User: What chemical problem does a binder face at this site on the DUF1768-domain-containing protein from Agaricomycetes incertae sedis? The design is an 85-residue minibinder.

Target sequence: MSKRSKAKKRQASKKKKKEPILFYEKDAPHYGFTNFSPHSVRYENRVYPTSEHLFQSFKFLEYNPTIAEHIRTYSSRPSVAFSEAKRYQSEVRPDWLIINIEKMKEVLWLKFYQHKDLQSELLATGDAELIENSPVDAFWGNGKNGDGRNELGKALMDIRSLLRG

Starting binder: MAKEYTPEEVLEILRSLDKKDAKEFLRSLASNLADKAIKNQLSSGEAFEDDLYKILKSVFESEEEADRQLHELLSAFNGTLEEEE

In silico complex, binder last:
Amino acid sequence: MSKRSKAKKRQASKKKKKEPILFYEKDAPHYGFTNFSPHSVRYENRVYPTSEHLFQSFKFLEYNPTIAEHIRTYSSRPSVAFSEAKRYQSEVRPDWLIINIEKMKEVLWLKFYQHKDLQSELLATGDAELIENSPVDAFWGNGKNGDGRNELGKALMDIRSLLRG
Amino acid sequence: MAKEYTPEEVLEILRSLDKKDAKEFLRSLASNLADKAIKNQLSSGEAFEDDLYKILKSVFESEEEADRQLHELLSAFNGTLEEEE
């Protein structure tokens, strides 16, 4: 088969629109794609109760390791990891807005590499667009009107591609 | 102008509503704050968050869903560092 024939076949399959996969709520499919699911993540010989704990700890780890350790150990609830990171917001690393997407990808790589059931679930989504259906977060999710940046969904799709190898 | 709530007002309203109406209030509150496109710098302390979490556990009858709901509201109240001003 010619290269043109293979390219044409791929373009035709791209024209078949797959419905986006929305994830966010516990009762909806793919809750494990959220940072709130109870999937622990190991990083540098420490266990974080959820990927949210690790993500929030990255805000402090290099500059304020005592705060990072506090976030990891203070509660197993991801909302508490978030609120404790907010309480120490003045101590967040000065470059956070430059590296936040990179750190999210690092967290997601560790999570999906370490949890083979989640890895299989992510790969099973094929090429479908993945969207965090958050009504309030227009940076990580799609926001109320569906026009948010969906950076979490984009990061997950990047991890999916990397896992395929 | 959409109504703005203090932390104390949110707790008082939720305590006065049945579960169905409380869920609707929470959905409306989160949506309204997201529409403003302006960070809400509503200060909250551990006591407020604990009280809110207890109410959310009762409303949603699930610790995990209550925690997700709490994170959503705190996100809407306080904003995130990832959003541009």
């Amino acid at each position: 088969m010619s290269k043109r024939s293979k390219a044409k076949k791929r373009q035709a399959s791209k024209k078949k629109k797959k419905e986006p996969i929305l994830f966010y709520e516990k009762d909806a499919p793919h809750y494990g794609f959220t940072n709130f699911s109870p999937h622990s993540v190991r990083y540098e010989n420490r266990v974080y109760p959820t990927s949210e704990h690790l993500f929030q700890s990255f805000k402090f780890l290099e500059y304020n390791p005592t705060i990072a350790e506090h976030i990891r150990t203070y509660s197993s609830r991801p909302s508490v990891a978030f609120s404790e990171a907010k309480r120490y917001q003045s101590e967040v690393r000065p470059d956070w807005l430059i590296i936040n997407i990179e750190k999210m990808k690092e967290v997601l790589w560790l999570k999906f590499y370490q949890h083979k059931d989640l890895q299989s679930e992510l790969l099973a989504t094929g090429d479908a667009e993945l969207i965090e259906n958050s009504p309030v977060d227009a940076f990580w999710g799609n926001g109320k009107n569906g026009d948010g940046r969906n950076e979490l969904g984009k990061a997950l799709m990047d991890i999916r591609s990397l896992l395929r190898g | 102008m959409a109504k703005e709530y203090t932390p104390e007002e949110v707790l008082e309203i939720l305590r006065s509503l049945d579960k169905k109406d409380a869920k609707e209030f929470l959905r409306s509150l989160a949506s309204n704050l997201a529409d403003k496109a302006i960070k809400n710098q509503l200060s909250s302390g551990e006591a407020f968050e604990d009280d809110l979490y207890k109410i959310l556990k009762s409303v949603f009858e699930s610790e995990e869903e209550a925690d997700r709901q709490l994170h959503e509201l705190l996100s809407a109240f306080n904003g995130t560092l990832e959003e541009e001003e």

Reply: The site mixes aromatic and aliphatic side chains with acidic and basic ones, across helices and loops. A binder must cover the greasy surfaces while accommodating the charges beside them. All structures and binding outcomes here come from prediction, not measurement.

User: Each candidate makes one change to the parent sequence, the best binder so far. What does E49R do? This glutamate in binder helix 4 hydrogen-bonds to target S83.

Reply: It is predicted to strengthen binding. R49 rests against S83 without the hydrogen bond. Elsewhere, binder K23 and R27 gain salt bridges to target E25, while binder D35 loses one to target K144, so the benefit may be indirect. This candidate becomes the parent sequence.

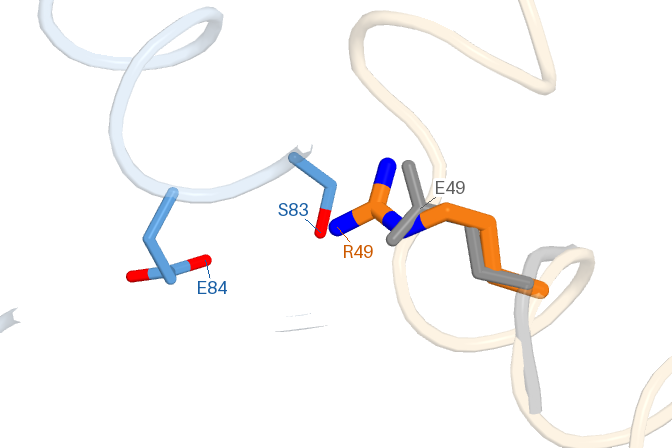
E49R beside target S83 and E84, with the old side chain gray, the new one orange and target residues blue. Throughout, dashed lines are the polar contacts of just the one model drawn; the discussion ignores those that don't recur across predictions.

User: In helix 5, binder E72 hydrogen-bonds to target Y24 and touches P135 and V136. What about E72P?

Reply: This is predicted to destabilize the complex severely, and no reliable binding arrangement emerges. Proline cannot make that side-chain hydrogen bond and lacks the backbone NH a helix uses, so it probably disrupts both the contact and the helix. E72 stays.

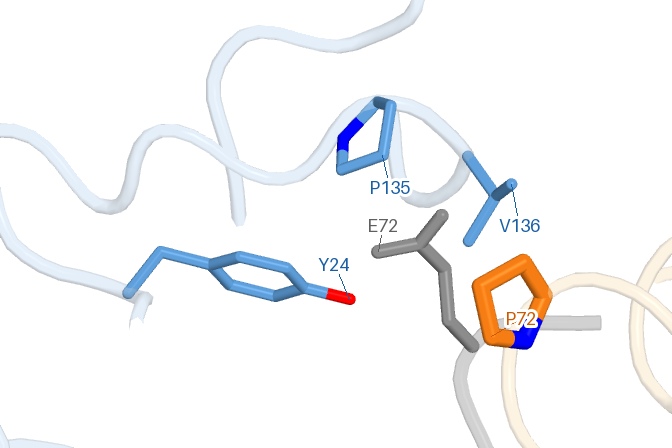
E72P with target Y24, P135 and V136.

User: And L81I, in the binder's tail loop, where leucine touches target Q89?

Reply: Predicted binding is about the same. Isoleucine keeps Q89 and also reaches target K59 and W96, but the added contacts bring no clear benefit. The parent sequence keeps leucine.

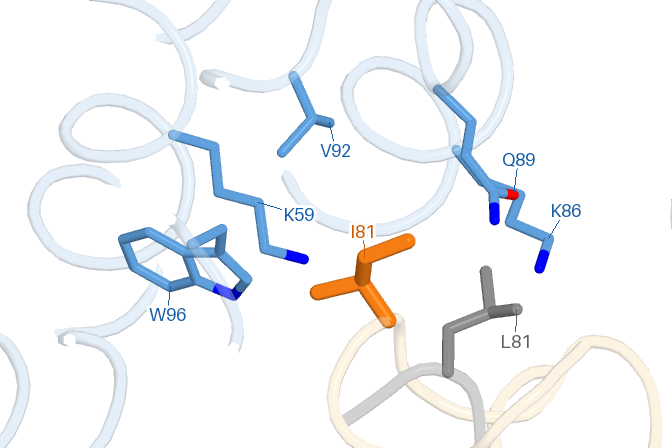
L81I among target K59, K86, Q89, V92 and W96.

User: Binder Y53, in helix 4, lies against target R77. How does Y53F fare?

Reply: The complex is predicted to be about as stable as before. Phenylalanine also lies against R77, suggesting that the hydroxyl contributes little. The change is not carried forward.

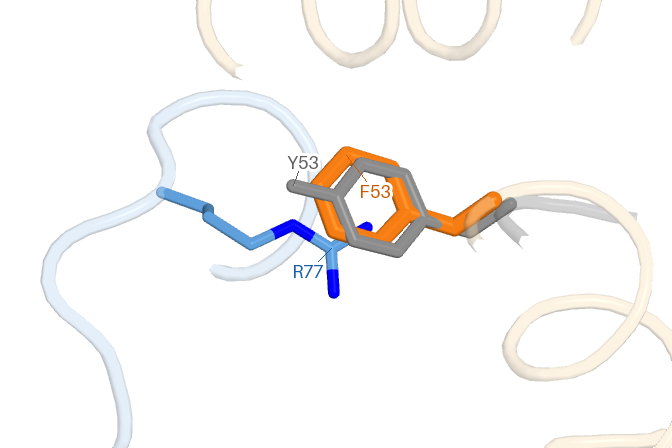
Y53F beside target R77.

User: What happens with A76L? That helix 5 alanine contacts target V136.

Reply: The change is predicted to weaken binding. Leucine still meets V136, but binder E82 loses its packing against target W96. The longer side chain may shift the end of the helix and the tail beyond it. Alanine remains.

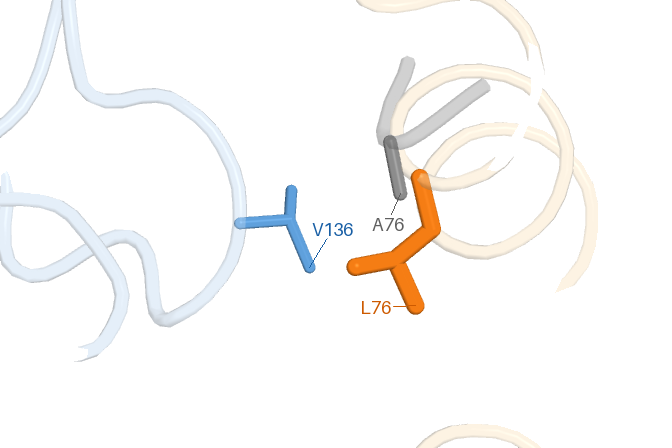
A76L beside target V136.

User: Binder H71, in helix 5, touches target F36, S79 and F82 and hydrogen-bonds to E52. What does H71Q do?

Reply: It is predicted to weaken binding sharply. Glutamine keeps the same packing partners but loses the bond to E52, and binder K23 and R27 lose their salt bridges to target E25. A flat, rigid imidazole probably fits beside the phenylalanines better than a flexible amide. H71 is retained.

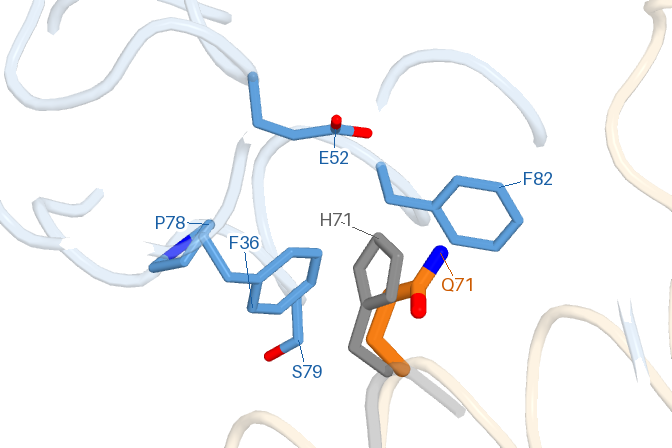
H71Q among target F36, E52, P78, S79 and F82.

User: On the same helix, binder R68 contacts target Y24, Y31 and F36 and forms a salt bridge with E25. What about R68E?

Reply: The reversal is predicted to destabilize the complex. Glutamate hydrogen-bonds to the backbone of target K26, but gives up the aromatic contacts and puts negative charge near E25. Both likely count against it, and it is dropped.

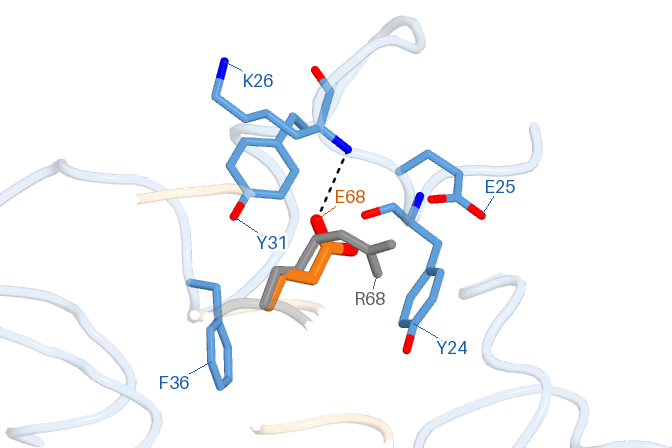
R68E with target Y24, E25, K26, Y31 and F36.

User: And R68H, replacing that same arginine?

Reply: Histidine is predicted to stabilize the complex. It keeps contact with target Y24, Y31 and F36 without the salt bridge. Together with the glutamate result, this suggests that fitting the aromatic patch matters more here than pairing with E25. H68 joins the parent sequence.

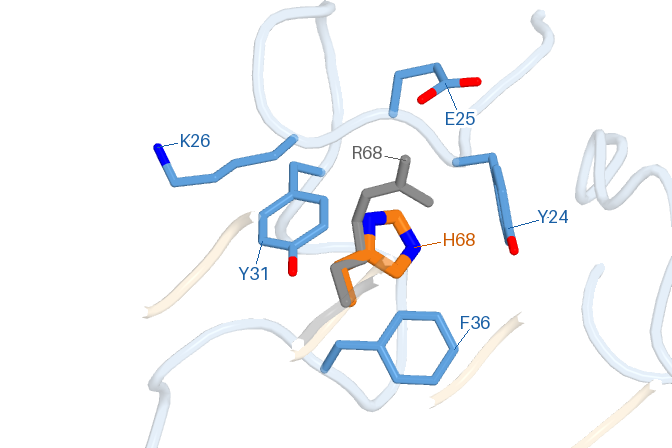
R68H with target Y24, E25, K26, Y31 and F36.

User: Binder N78 ends helix 5, against target F82 and K86. What comes of N78D?

Reply: Predicted binding hardly moves. Aspartate keeps K86 and loses F82, and no salt bridge appears despite the nearby lysine. The parent sequence stands.

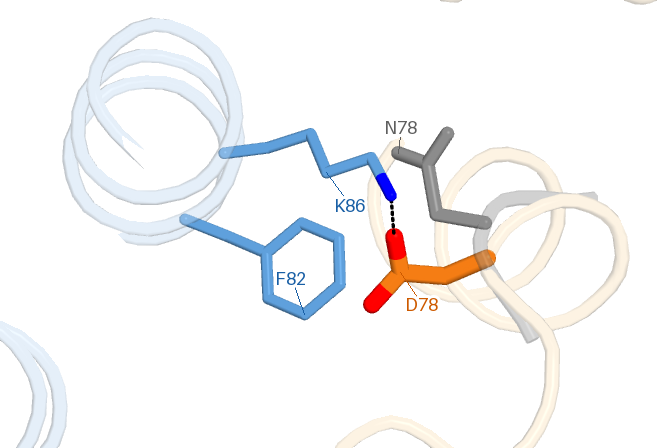
N78D near target F82 and K86.

User: How about K23H? The lysine, in binder helix 2, forms a salt bridge with target E25.

Reply: It is predicted to leave stability essentially unchanged. Histidine only grazes E25, so this salt bridge seems dispensable, perhaps because binder R27 also pairs with E25. K23 stays.

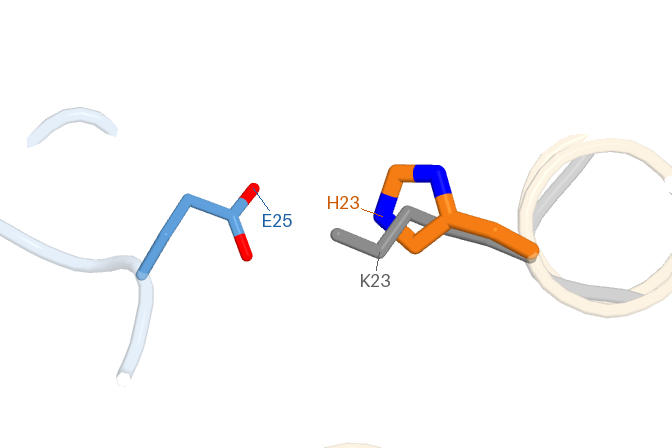
K23H beside target E25.

User: Binder S75, in helix 5, just brushes target F82 and V136. What does S75R do?

Reply: Binding is predicted to stay level. Arginine reaches target F36 and F82 and forms salt bridges with E132 and D137, while binder E64 and H68 lose contact with target Y31. Those losses, or the cost of taking charges out of water, may cancel the gains. Serine is kept.

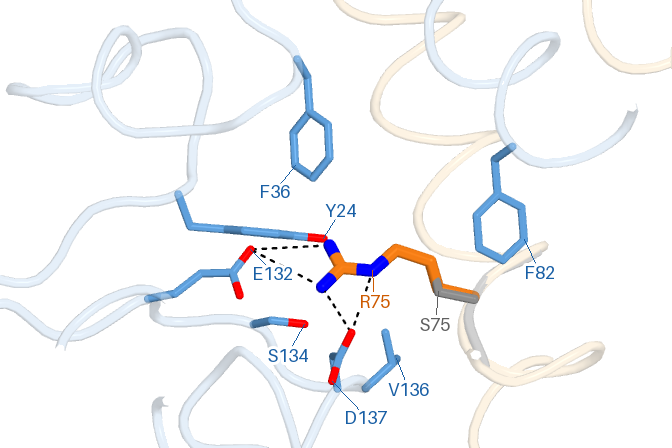
S75R among target Y24, F36, F82, E132, S134, V136 and D137.

User: Back at the binder alanine that contacts target V136, what about A76V?

Reply: There is no clear difference in predicted binding. Valine makes only glancing contact with V136, and nearby contacts reshuffle. With valine tolerated and leucine disfavored, room seems limited. The parent sequence keeps A76.

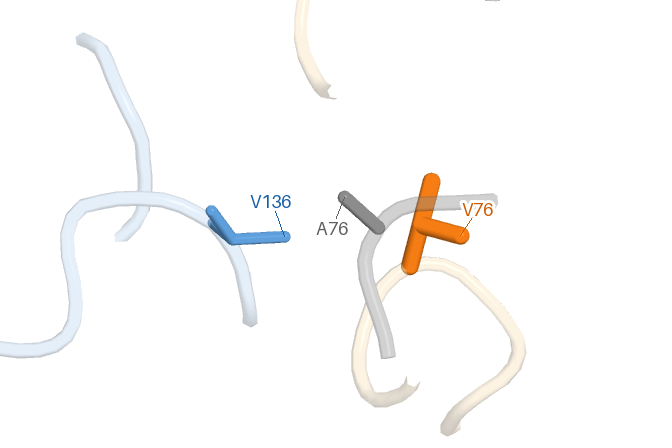
A76V beside target V136.

User: In helix 2, binder R27 pairs with target E25 and leans on P135. How does R27V fare?

Reply: It is predicted to destabilize the complex. Valine holds no lasting contact with the target, presumably because it lacks both the reach and the charge of arginine. R27 remains.

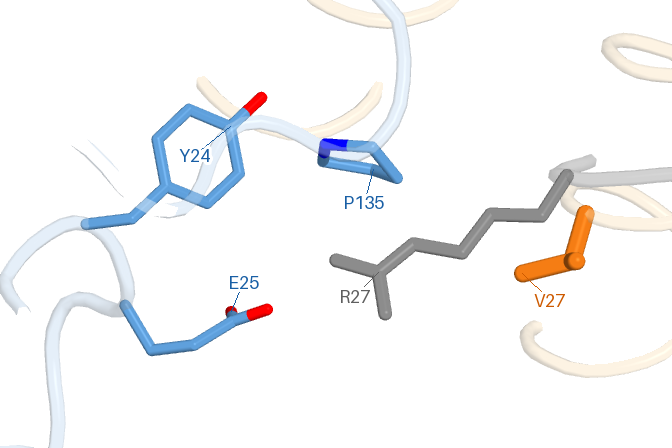
R27V near target Y24, E25 and P135.

User: What about E46W, in helix 4, where the binder's glutamate hydrogen-bonds to target Y74?

Reply: The swap is predicted to weaken binding. Tryptophan finds no consistent partner, so a hydrogen bond is apparently given up for nothing in return. Glutamate stays.

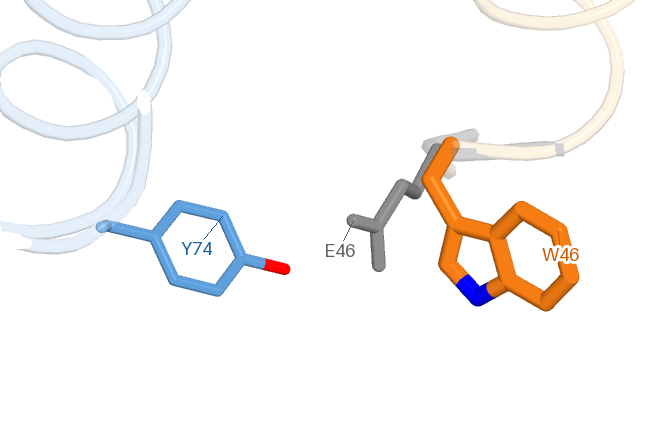
E46W near target Y74.

User: In the tail, binder E82 touches target F55, F139 and W140, pairs with K59, and hydrogen-bonds to W96 and N100. What does E82D do?

Reply: This change is predicted to strengthen binding. Aspartate loses F139 but keeps F55, the K59 salt bridge and the W96 hydrogen bond. It adds a hydrogen bond to W140 and has a backbone hydrogen bond with N100, while binder T80 gains one with K59. The shorter side chain probably draws the tail into a snugger fit. D82 enters the parent sequence.

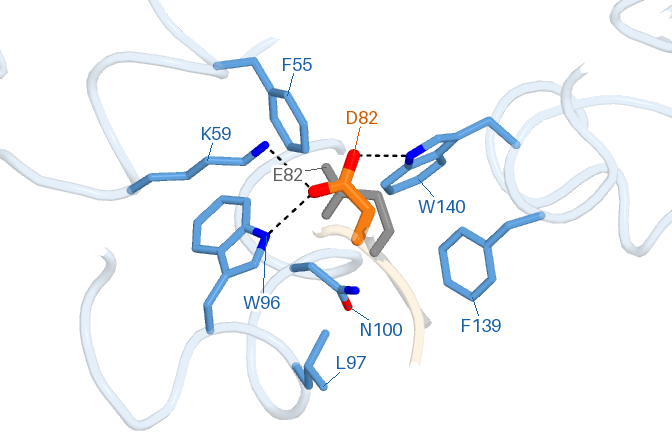
E82D among target F55, K59, W96, L97, N100, F139 and W140.

User: What does Y53F do in this updated parent sequence, where tyrosine still lies against target R77?

Reply: Again, predicted stability is about equal. Phenylalanine preserves the R77 contact, so either ring seems to serve. Tyrosine is retained.

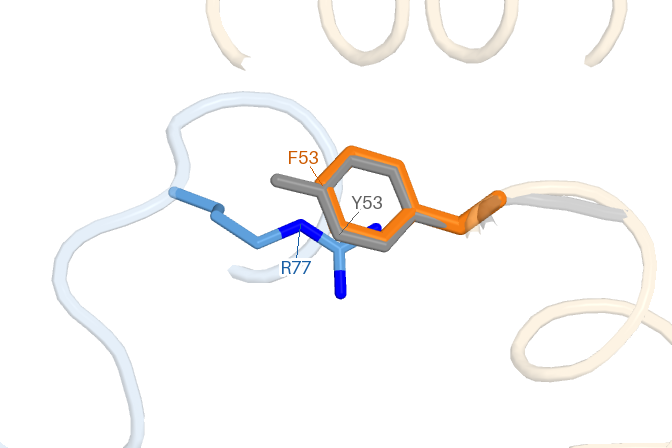
Y53F in the updated binder, beside target R77.

User: And Y53E, replacing that same ring next to target R77?

Reply: It is predicted to destabilize the complex greatly. Glutamate does form a salt bridge with R77, but binder K23 loses its bridge to target E25, and binder R27 loses target P135. Since tyrosine and phenylalanine perform alike, the ring probably matters, whether by covering the arginine or by supporting the binder's fold. The change is discarded.

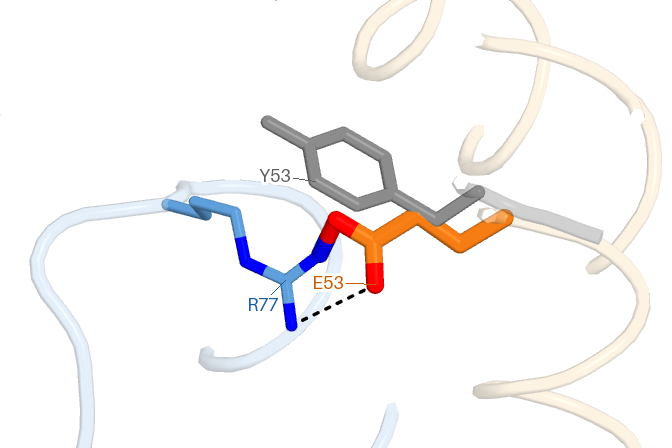
Y53E beside target R77.

User: Which design is best overall?

Reply: The one carrying E49R, R68H and E82D. It is predicted to bind far more strongly than the start, with a confidently modelled interface.

Final binder: MAKEYTPEEVLEILRSLDKKDAKEFLRSLASNLADKAIKNQLSSGEAFRDDLYKILKSVFESEEEADHQLHELLSAFNGTLDEEE

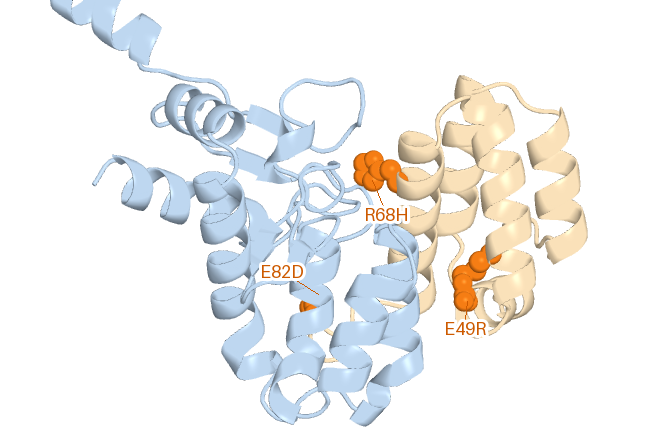
The final complex, with the target pale blue, the binder pale orange and side chains that differ from the start as orange spheres.

User: What does this target want from a binder?

Reply: The predictions favor an interface centered on helix 5, with histidine at binder position 68 against target Y24, Y31 and F36, histidine at 71 against F36 and F82, and glutamate at 72 bonded to Y24. Position 76 suits a small side chain beside target V136. Binder D67 also holds target R77 and S79, though no candidate tests it.

Around that helix, they favor arginine at 27 reaching target E25 and P135, glutamate at 46 for Y74, arginine over glutamate at 49, and an aromatic ring at 53 against R77. In the tail, aspartate at 82 suits the pocket of target K59, W96 and W140. Binder positions 23, 75, 78 and 81 tolerate the alternatives tried.

The predictions argue most strongly against proline at 72, glutamine at 71 and glutamate at 53, and also against glutamate at 68, leucine at 76, valine at 27 and tryptophan at 46. Above all, they favor keeping well-fitted rings over trading them for a salt bridge.